# Mutations in a minibinder against ribosomal protein eL33

The target was large ribosomal subunit protein eL33 from the TACK group.

Target sequence: MIRAPGLIISFRRGPRYQYNRQVLIKILDENIPRRSLVGARVEYVDKHGNRYVGRIVRVHGKGWNNVYRAIFYHGLPGQAINSRVVVIKK

Starting binder sequence: QQQEEEEEEEQERFLENFIEEVIRNMSSPEEIRRKLEYYQRRLRGASPSWRRLLEIIIDFLEDYLEILERRQQQQQ

Predicted starting complex, target first:
């Protein structure tokens, strides 16, 4: 089981849509092998204790910046930007 | 090795599109259960590299189903 801290750095935008469930996450542990977190569960807890769950789906760009694309099951509040998350891979 | 990297990128793209579509379509618990049975059956014939992708899909569907069912119970 791998448990890694991450940071939500931005929401993803399409040409015609804003996706409030799709974010970029920077993984704060640089010792984790690239691509090893694809499929991992990600959890965000806001300051009110609300839990949001999602999945790491893809390496972003070339992956040298330790950034991944994630999709949350429900929309995140805008204040989730710059918040810590936990990424969990069994 | 170059072919393995291209396959991994294709699998990541498939995973991203699959998860986005399931969530966007507001899939019902019954739909999720049908998808689970389908992908569990497909797992039996999968190549080793595609087996990993299918296991991630199944894990996602189980996780998502549990969340949907929990919310359904809370509305009663």
């Amino acid at each position: 089981m791998i448990r890694a801290p991450g940071l939500i750095i931005s929401f993803r935008r399409g040409p015609r849509y804003q996706y409030n469930r799709q974010v970029l996450i920077k993984i704060l542990d640089e010792n984790i092998p690239r691509r090893s977190l694809v499929g991992a569960r990600v959890e965000y807890v806001d300051k009110h204790g609300n839990r949001y769950v999602g999945r790491i789906v893809r390496v972003h760009g070339k992956g040298w910046n330790n950034v991944y694309r994630a999709i949350f099951y429900h929309g995140l509040p805008g204040q989730a930007i710059n918040s810590r998350v936990v990424v969990i891979k069994k | 090795q170059q072919q393995e990297e291209e396959e991994e990128e294709e699998q990541e793209r498939f995973l991203e599109n699959f998860i986005e579509e399931v969530i966007r379509n507001m899939s019902s618990p019954e739909e999720i259960r049908r998808k689970l049975e389908y992908y569990q059956r497909r797992l039996r014939g999968a190549s080793p590299s595609w087996r990993r992708l299918l296991e991630i899909i199944i894990d996602f569907l189980e996780d998502y189903l549990e969340i949907l069912e929990r919310r359904q119970q809370q509305q009663q």

All structures and binding effects described here were computed rather than measured, and may be mistaken.

## The first and third binder helices

Trial 1 changed glutamate 8 to leucine and glutamate 9 to glutamine, and was predicted to be neutral. Both helix 1 glutamates had formed salt bridges with target Arg35. Leu8 still packed against that arginine while Gln9 only grazed it, suggesting that these charges were dispensable. The starting design remained the reference, the best design so far.

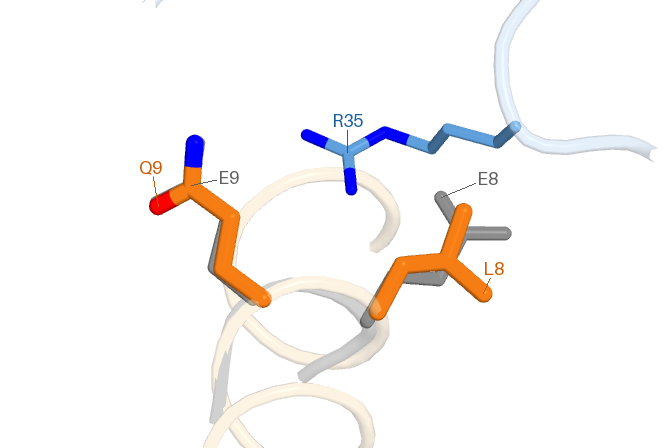
Glutamate 8 to leucine and glutamate 9 to glutamine beside target Arg35, with old side chains in gray, new ones in orange and target residues in blue. Dashes in these pictures mark polar contacts in a single prediction; the description keeps to bonds found in a majority of the models.

Trial 2, isoleucine 67 to tyrosine in helix 3, was predicted to be beneficial and became the reference. The isoleucine had touched target Val53 and Tyr73. The tyrosine kept only Tyr73, while binder Ile19 gained packing against target Val57. An aromatic ring may be the better partner for Tyr73.

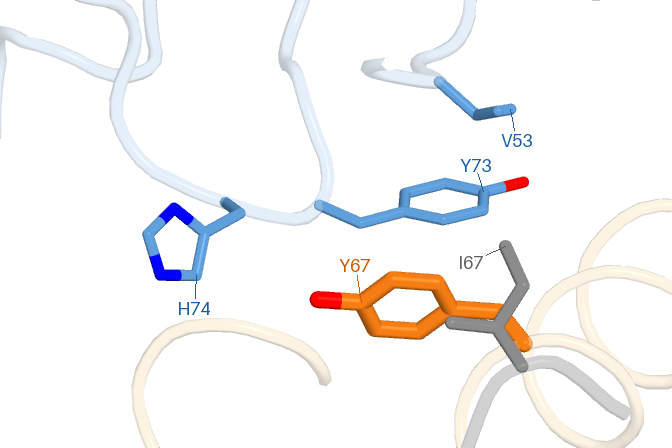
Isoleucine 67 to tyrosine, with target Val53, Tyr73 and His74.

In trial 3, aspartate 59 to glutamate and aspartate 63 to lysine sent computed binding sharply down. Glu59 kept the salt bridge to target Arg55 but lost that to Lys90. Asp63 had paired with target Arg41 and Arg55 and hydrogen-bonded to Tyr73, whereas Lys63 made almost no contact. A positive charge beside arginines was the likelier cause, though it was not tested alone.

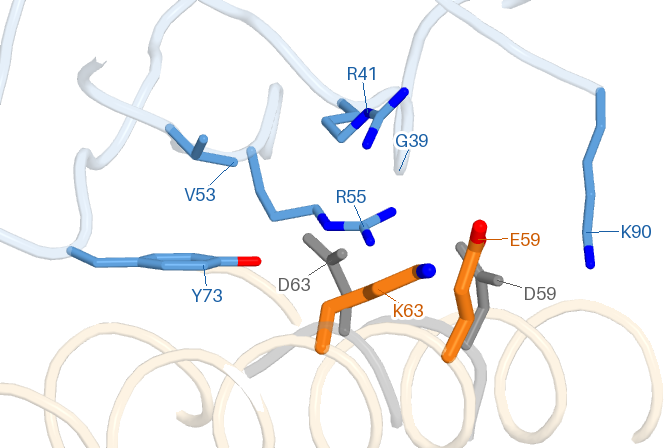
Aspartate 59 to glutamate and aspartate 63 to lysine, with target Arg41, Arg55, Tyr73 and Lys90.

Trial 4 combined glutamate 12 to phenylalanine with aspartate 59 to glutamate and ranked lower. Glu12 had formed a salt bridge with target Arg35, packed against Val38 and Arg58, and hydrogen-bonded to the Val59 backbone. Phenylalanine, with no polar group on its side chain, retained only Val38. Glu59 again missed target Lys90, so either mutation could have contributed.

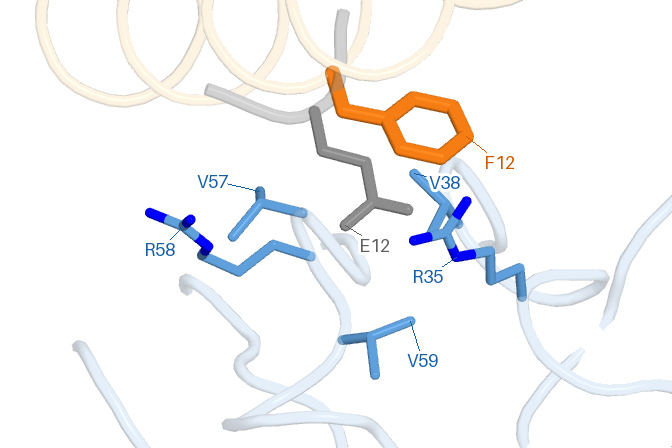
Glutamate 12 to phenylalanine, with target Arg35, Val38, Arg58 and Val59.

## Around target Gln22, Ile71 and Tyr73

Trial 5, isoleucine 23 to valine in helix 1, left computed binding about level and was not kept. The smaller branched side chain still packed against target Arg21 and Tyr73. Binder Glu20 lost its hydrogen bond to target Gln22 at no evident cost.

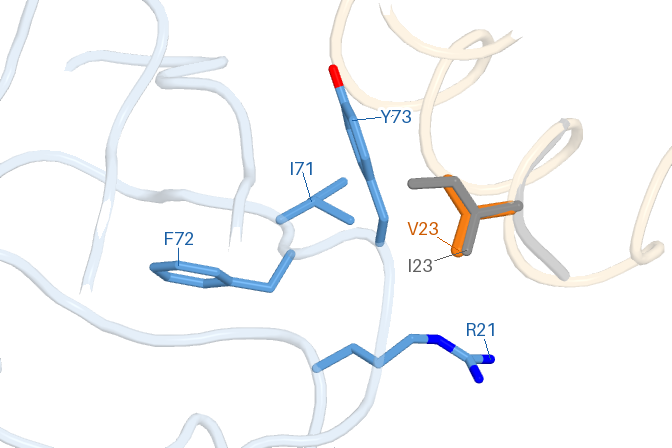
Isoleucine 23 to valine, with target Arg21 and Tyr73.

Glutamate 20 to leucine, in trial 6, was also predicted to be neutral. The hydrogen bond to target Gln22 gave way to packing against Gln22 and Ile71, suggesting that either polar or nonpolar contact served here. The reference kept Glu20.

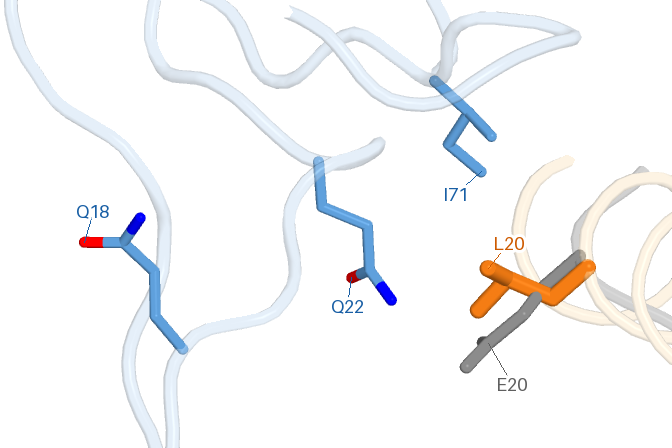
Glutamate 20 to leucine, with target Gln22 and Ile71.

Trial 7 changed phenylalanine 60 to lysine and tyrosine 64 to histidine, and was computed to be strongly unfavorable. Both helix 3 rings had rested against target Tyr73, and Phe60 against Arg55 as well. The variant could not be placed reliably on the target, so its contacts were unknown. Lost aromatic packing and a positive charge near target Arg55 were plausible causes.

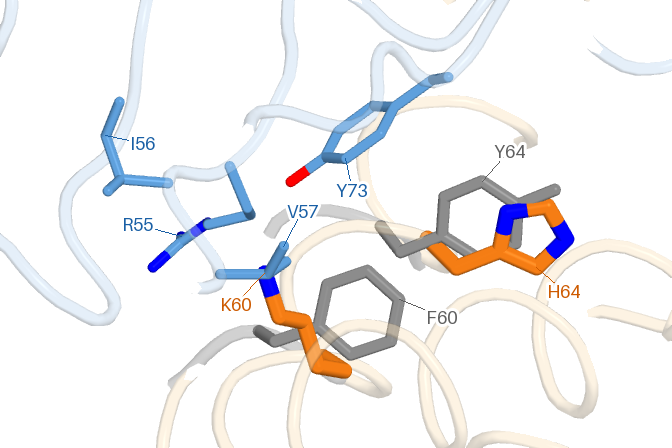
Phenylalanine 60 to lysine and tyrosine 64 to histidine, laid onto the earlier design's pose, with target Arg55 and Tyr73.

In trial 8, glutamate 16 to tyrosine with aspartate 63 to isoleucine ranked far lower. Again no dependable binding arrangement emerged. Glu16 had formed salt bridges with target Arg12, Arg58 and Arg69, and Asp63 with Arg41 and Arg55. Removing both acids probably left these arginine clusters without suitable partners.

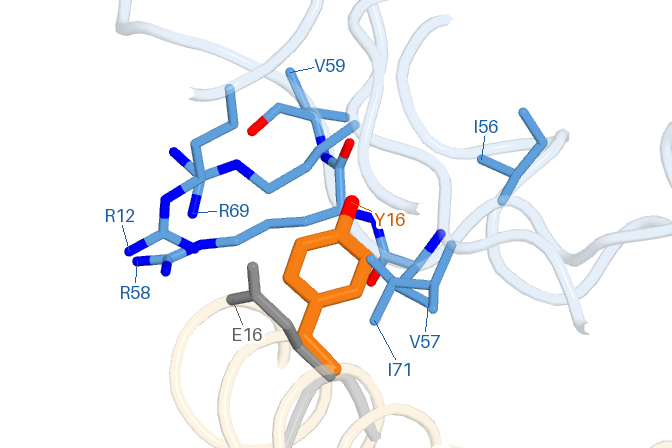
Glutamate 16 to tyrosine, laid onto the earlier design's pose, with target Arg12, Arg58 and Arg69.

Trial 9 paired isoleucine 23 to leucine with tyrosine 64 to methionine and was predicted to diminish binding greatly. Leu23 still reached target Tyr73 but lost Arg21, and the flexible Met64 made no stable contact in place of the ring's packing on Tyr73. Binder Ile19 also left target Val57. Weaker packing in these places may explain the drop, but neither mutation was isolated.

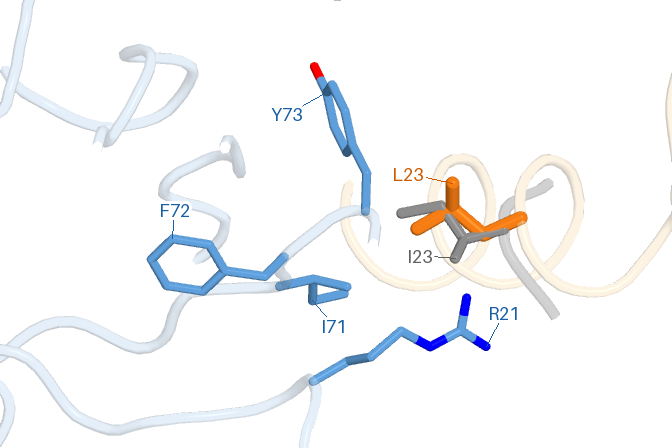
Isoleucine 23 to leucine, with target Arg21 and Tyr73.

## Positions facing the target's arginines

Trial 10, glutamate 12 to arginine with methionine 26 to serine, was predicted to be strongly deleterious. Loop position 26 had no lasting target contact before or after. The new arginine lost all the contacts of Glu12, and binder Glu8 and Glu9 lost their salt bridges to target Arg35. Repulsion from target Arg35 and Arg58 probably loosened this end of helix 1.

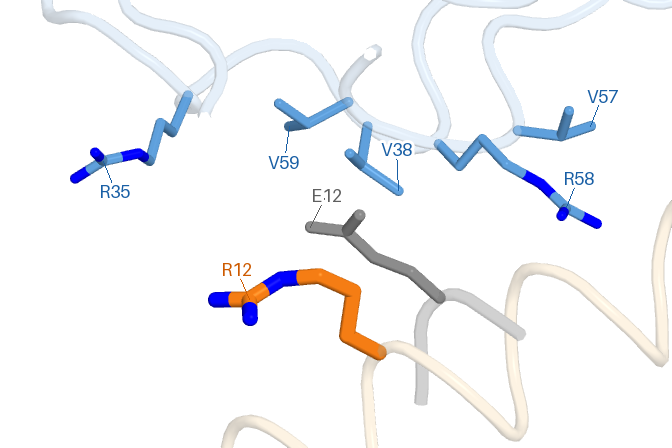
Glutamate 12 to arginine, with target Arg35, Val38, Arg58 and Val59.

With glutamate 16 to alanine and isoleucine 23 to serine in trial 11, computed binding went down. Ala16 packed against target Val57 and Arg58 but could not replace the glutamate's salt bridges. Ser23 exchanged packing on target Arg21 and Tyr73 for a hydrogen bond to Arg21. A new salt bridge from binder Glu20 to target Arg21 apparently did not make up for these losses.

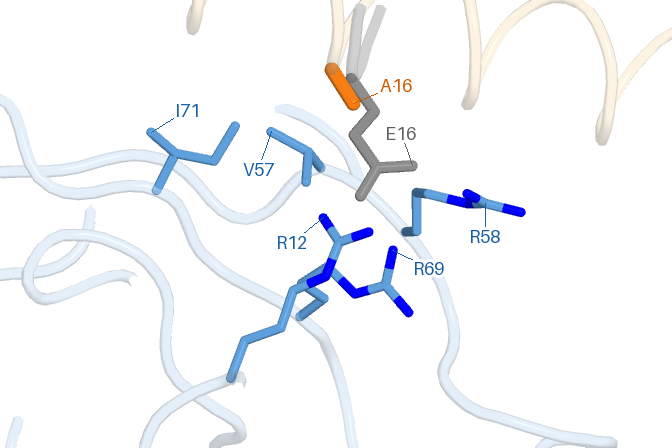
Glutamate 16 to alanine, with target Arg12, Val57, Arg58 and Arg69.

Trial 12 changed leucine 15 to phenylalanine and aspartate 63 to serine, ranked about the same, and was not kept. Phe15 retained target Val57 and added Gly39. Ser63 replaced the aspartate's salt bridges with hydrogen bonds to target Arg41 and Arg55, and kept the one to Tyr73. A small hydrogen-bonding side chain may therefore suffice at position 63, although Phe15 could have masked a cost.

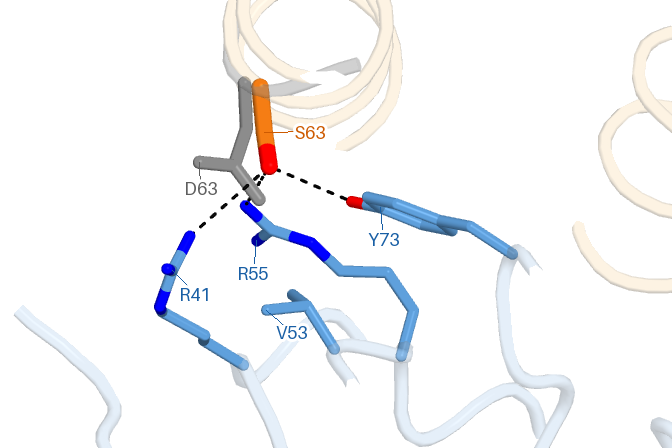
Aspartate 63 to serine, with target Arg41, Arg55 and Tyr73.

Arginine 13 to alanine, in trial 13, was predicted to be neutral. Binder Arg13 had lain against the like-charged target Arg58, which alanine scarcely reached. Any relief from repulsion may have been small or offset by lost packing, and Arg13 stayed.

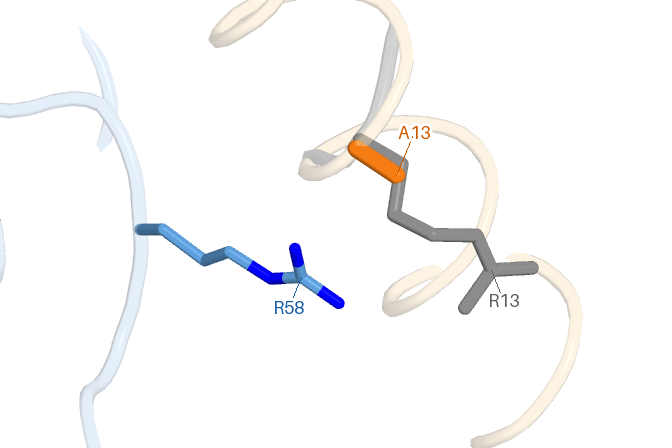
Arginine 13 to alanine, with target Arg58.

## Helix 1 beside target Arg35 and Arg58

Trial 14, glutamine 1 to serine with glutamate 8 to tyrosine, was predicted to boost binding, and both mutations entered the reference. Position 1 made no persistent target contact in either form. Tyr8 gave up the salt bridge to target Arg35 but kept the packing. An aromatic face can stack on an arginine's charged group, which might explain why the leucine of trial 1 brought no similar gain. Tyr8 was thus the likelier contributor, but it was not tested alone.

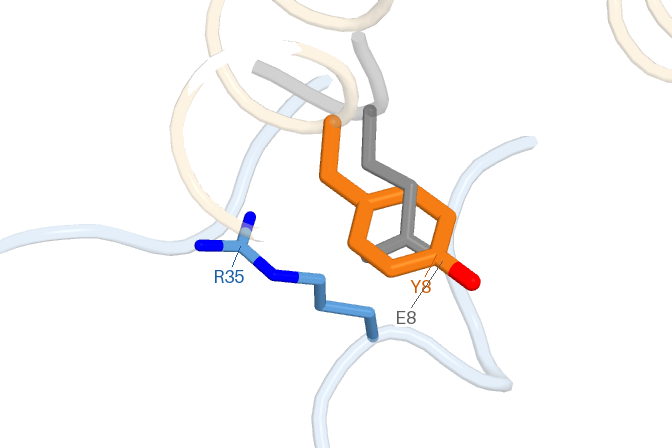
Glutamate 8 to tyrosine, with target Arg35.

In trial 15, arginine 13 to glutamate made no appreciable difference to computed binding and was set aside. Despite its complementary charge, Glu13 only brushed target Arg58 and formed no salt bridge.

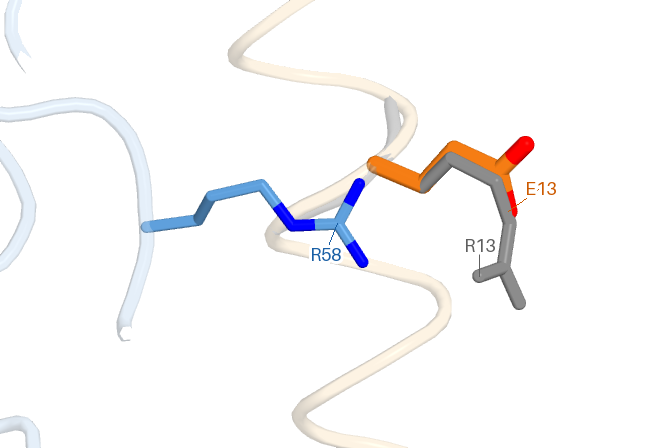
Arginine 13 to glutamate, with target Arg58.

Trial 16, arginine 13 to leucine, likewise ranked level with the reference, which kept Arg13. Leucine hardly met target Arg58, although binder Glu16 gained packing there. With small, acidic and hydrophobic replacements all tolerated, position 13 appeared peripheral.

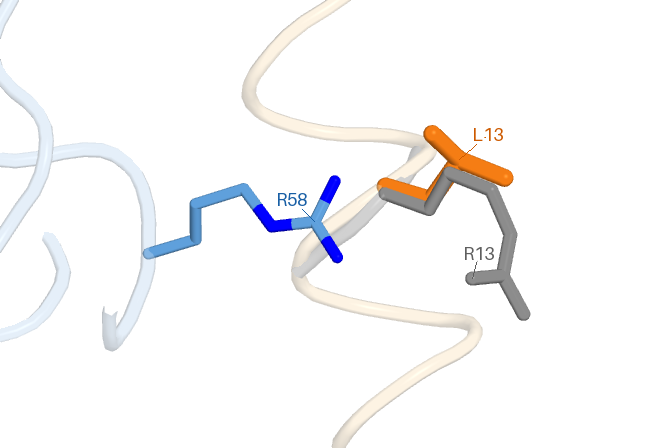
Arginine 13 to leucine, with target Arg58.

Glutamate 9 to valine, in trial 17, was predicted to be neutral and was not adopted. In the Tyr8 reference, Glu9 was already only marginally in contact with target Arg35, as was the valine, so there was probably little to lose.

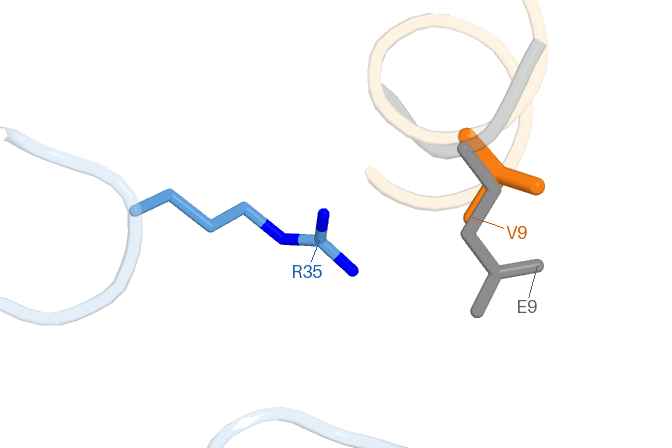
Glutamate 9 to valine, with target Arg35.

## Around target Tyr73 and the arginine clusters

Trial 18 combined methionine 26 to asparagine with tyrosine 64 to phenylalanine, and computed binding held steady. Position 26 still had no stable target contact, while Phe64 preserved the packing on target Tyr73. The ring therefore seemed to matter more than its hydroxyl. Neither mutation was carried forward.

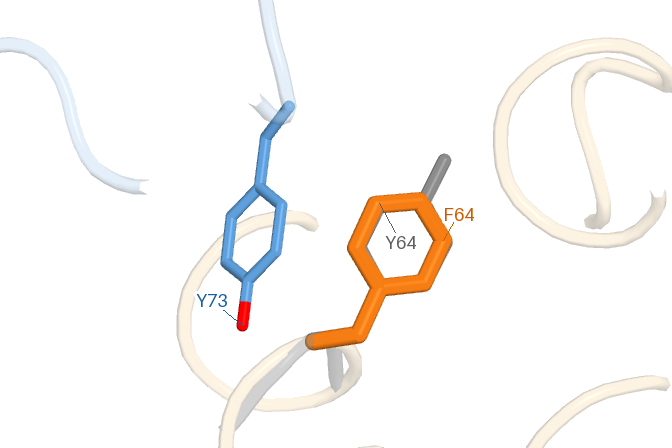
Tyrosine 64 to phenylalanine, with target Tyr73.

Trial 19, glutamate 16 to isoleucine with aspartate 63 to histidine, was computed to be highly unfavorable. Ile16 packed against target Ile71, and His63 against Val53 and Tyr73, but the salt bridges of both acids vanished. Binder Glu12 also lost its hydrogen bond to the target Val59 backbone. As the trial 8 result had hinted, bulkier uncharged side chains seemed a poor substitute for this pair of acids.

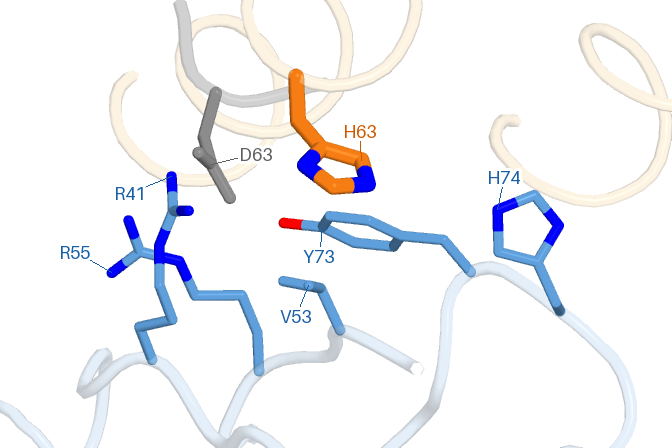
Aspartate 63 to histidine, with target Arg41, Val53, Arg55 and Tyr73.

## The whole interface

The best design was that of trial 14, carrying glutamine 1 to serine, glutamate 8 to tyrosine and isoleucine 67 to tyrosine. It ranked far higher than the starting design, and its interface was predicted with confidence.

Final binder sequence: SQQEEEEYEEQERFLENFIEEVIRNMSSPEEIRRKLEYYQRRLRGASPSWRRLLEIIIDFLEDYLEYLERRQQQQQ

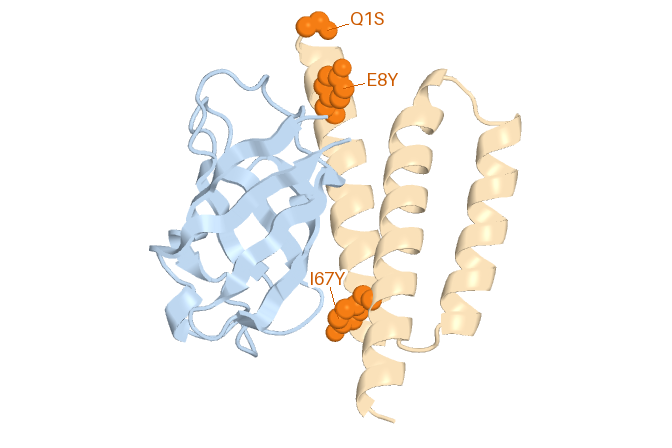
The final complex, with the target in pale blue, the binder in pale orange and side chains that differ from the start as orange spheres.

The predictions favored a binder that met this arginine-rich surface with well-placed acids. Binder Glu12 engaged target Arg35 and the Val59 backbone, Glu16 engaged Arg12, Arg58 and Arg69, and Asp59 engaged Arg55 and Lys90. Binder position 63, facing target Arg41, Arg55 and Tyr73, suited aspartate or possibly another small hydrogen-bonding residue such as serine. These preferences were inferred from paired mutations.

The predictions also favored aromatic rings at binder positions 60, 64 and 67 around target Tyr73, and probably at position 8 against target Arg35. Hydrophobic binder residues at 15, 19 and 23 completed the packing, with isoleucine or valine suiting position 23. Positions 9, 13 and 20 tolerated the replacements tried. The computed results argued against positive charges at binder positions 12, 60 and 63, against trading the central acids for bulky uncharged side chains, and against thinning the aromatic packing on target Tyr73.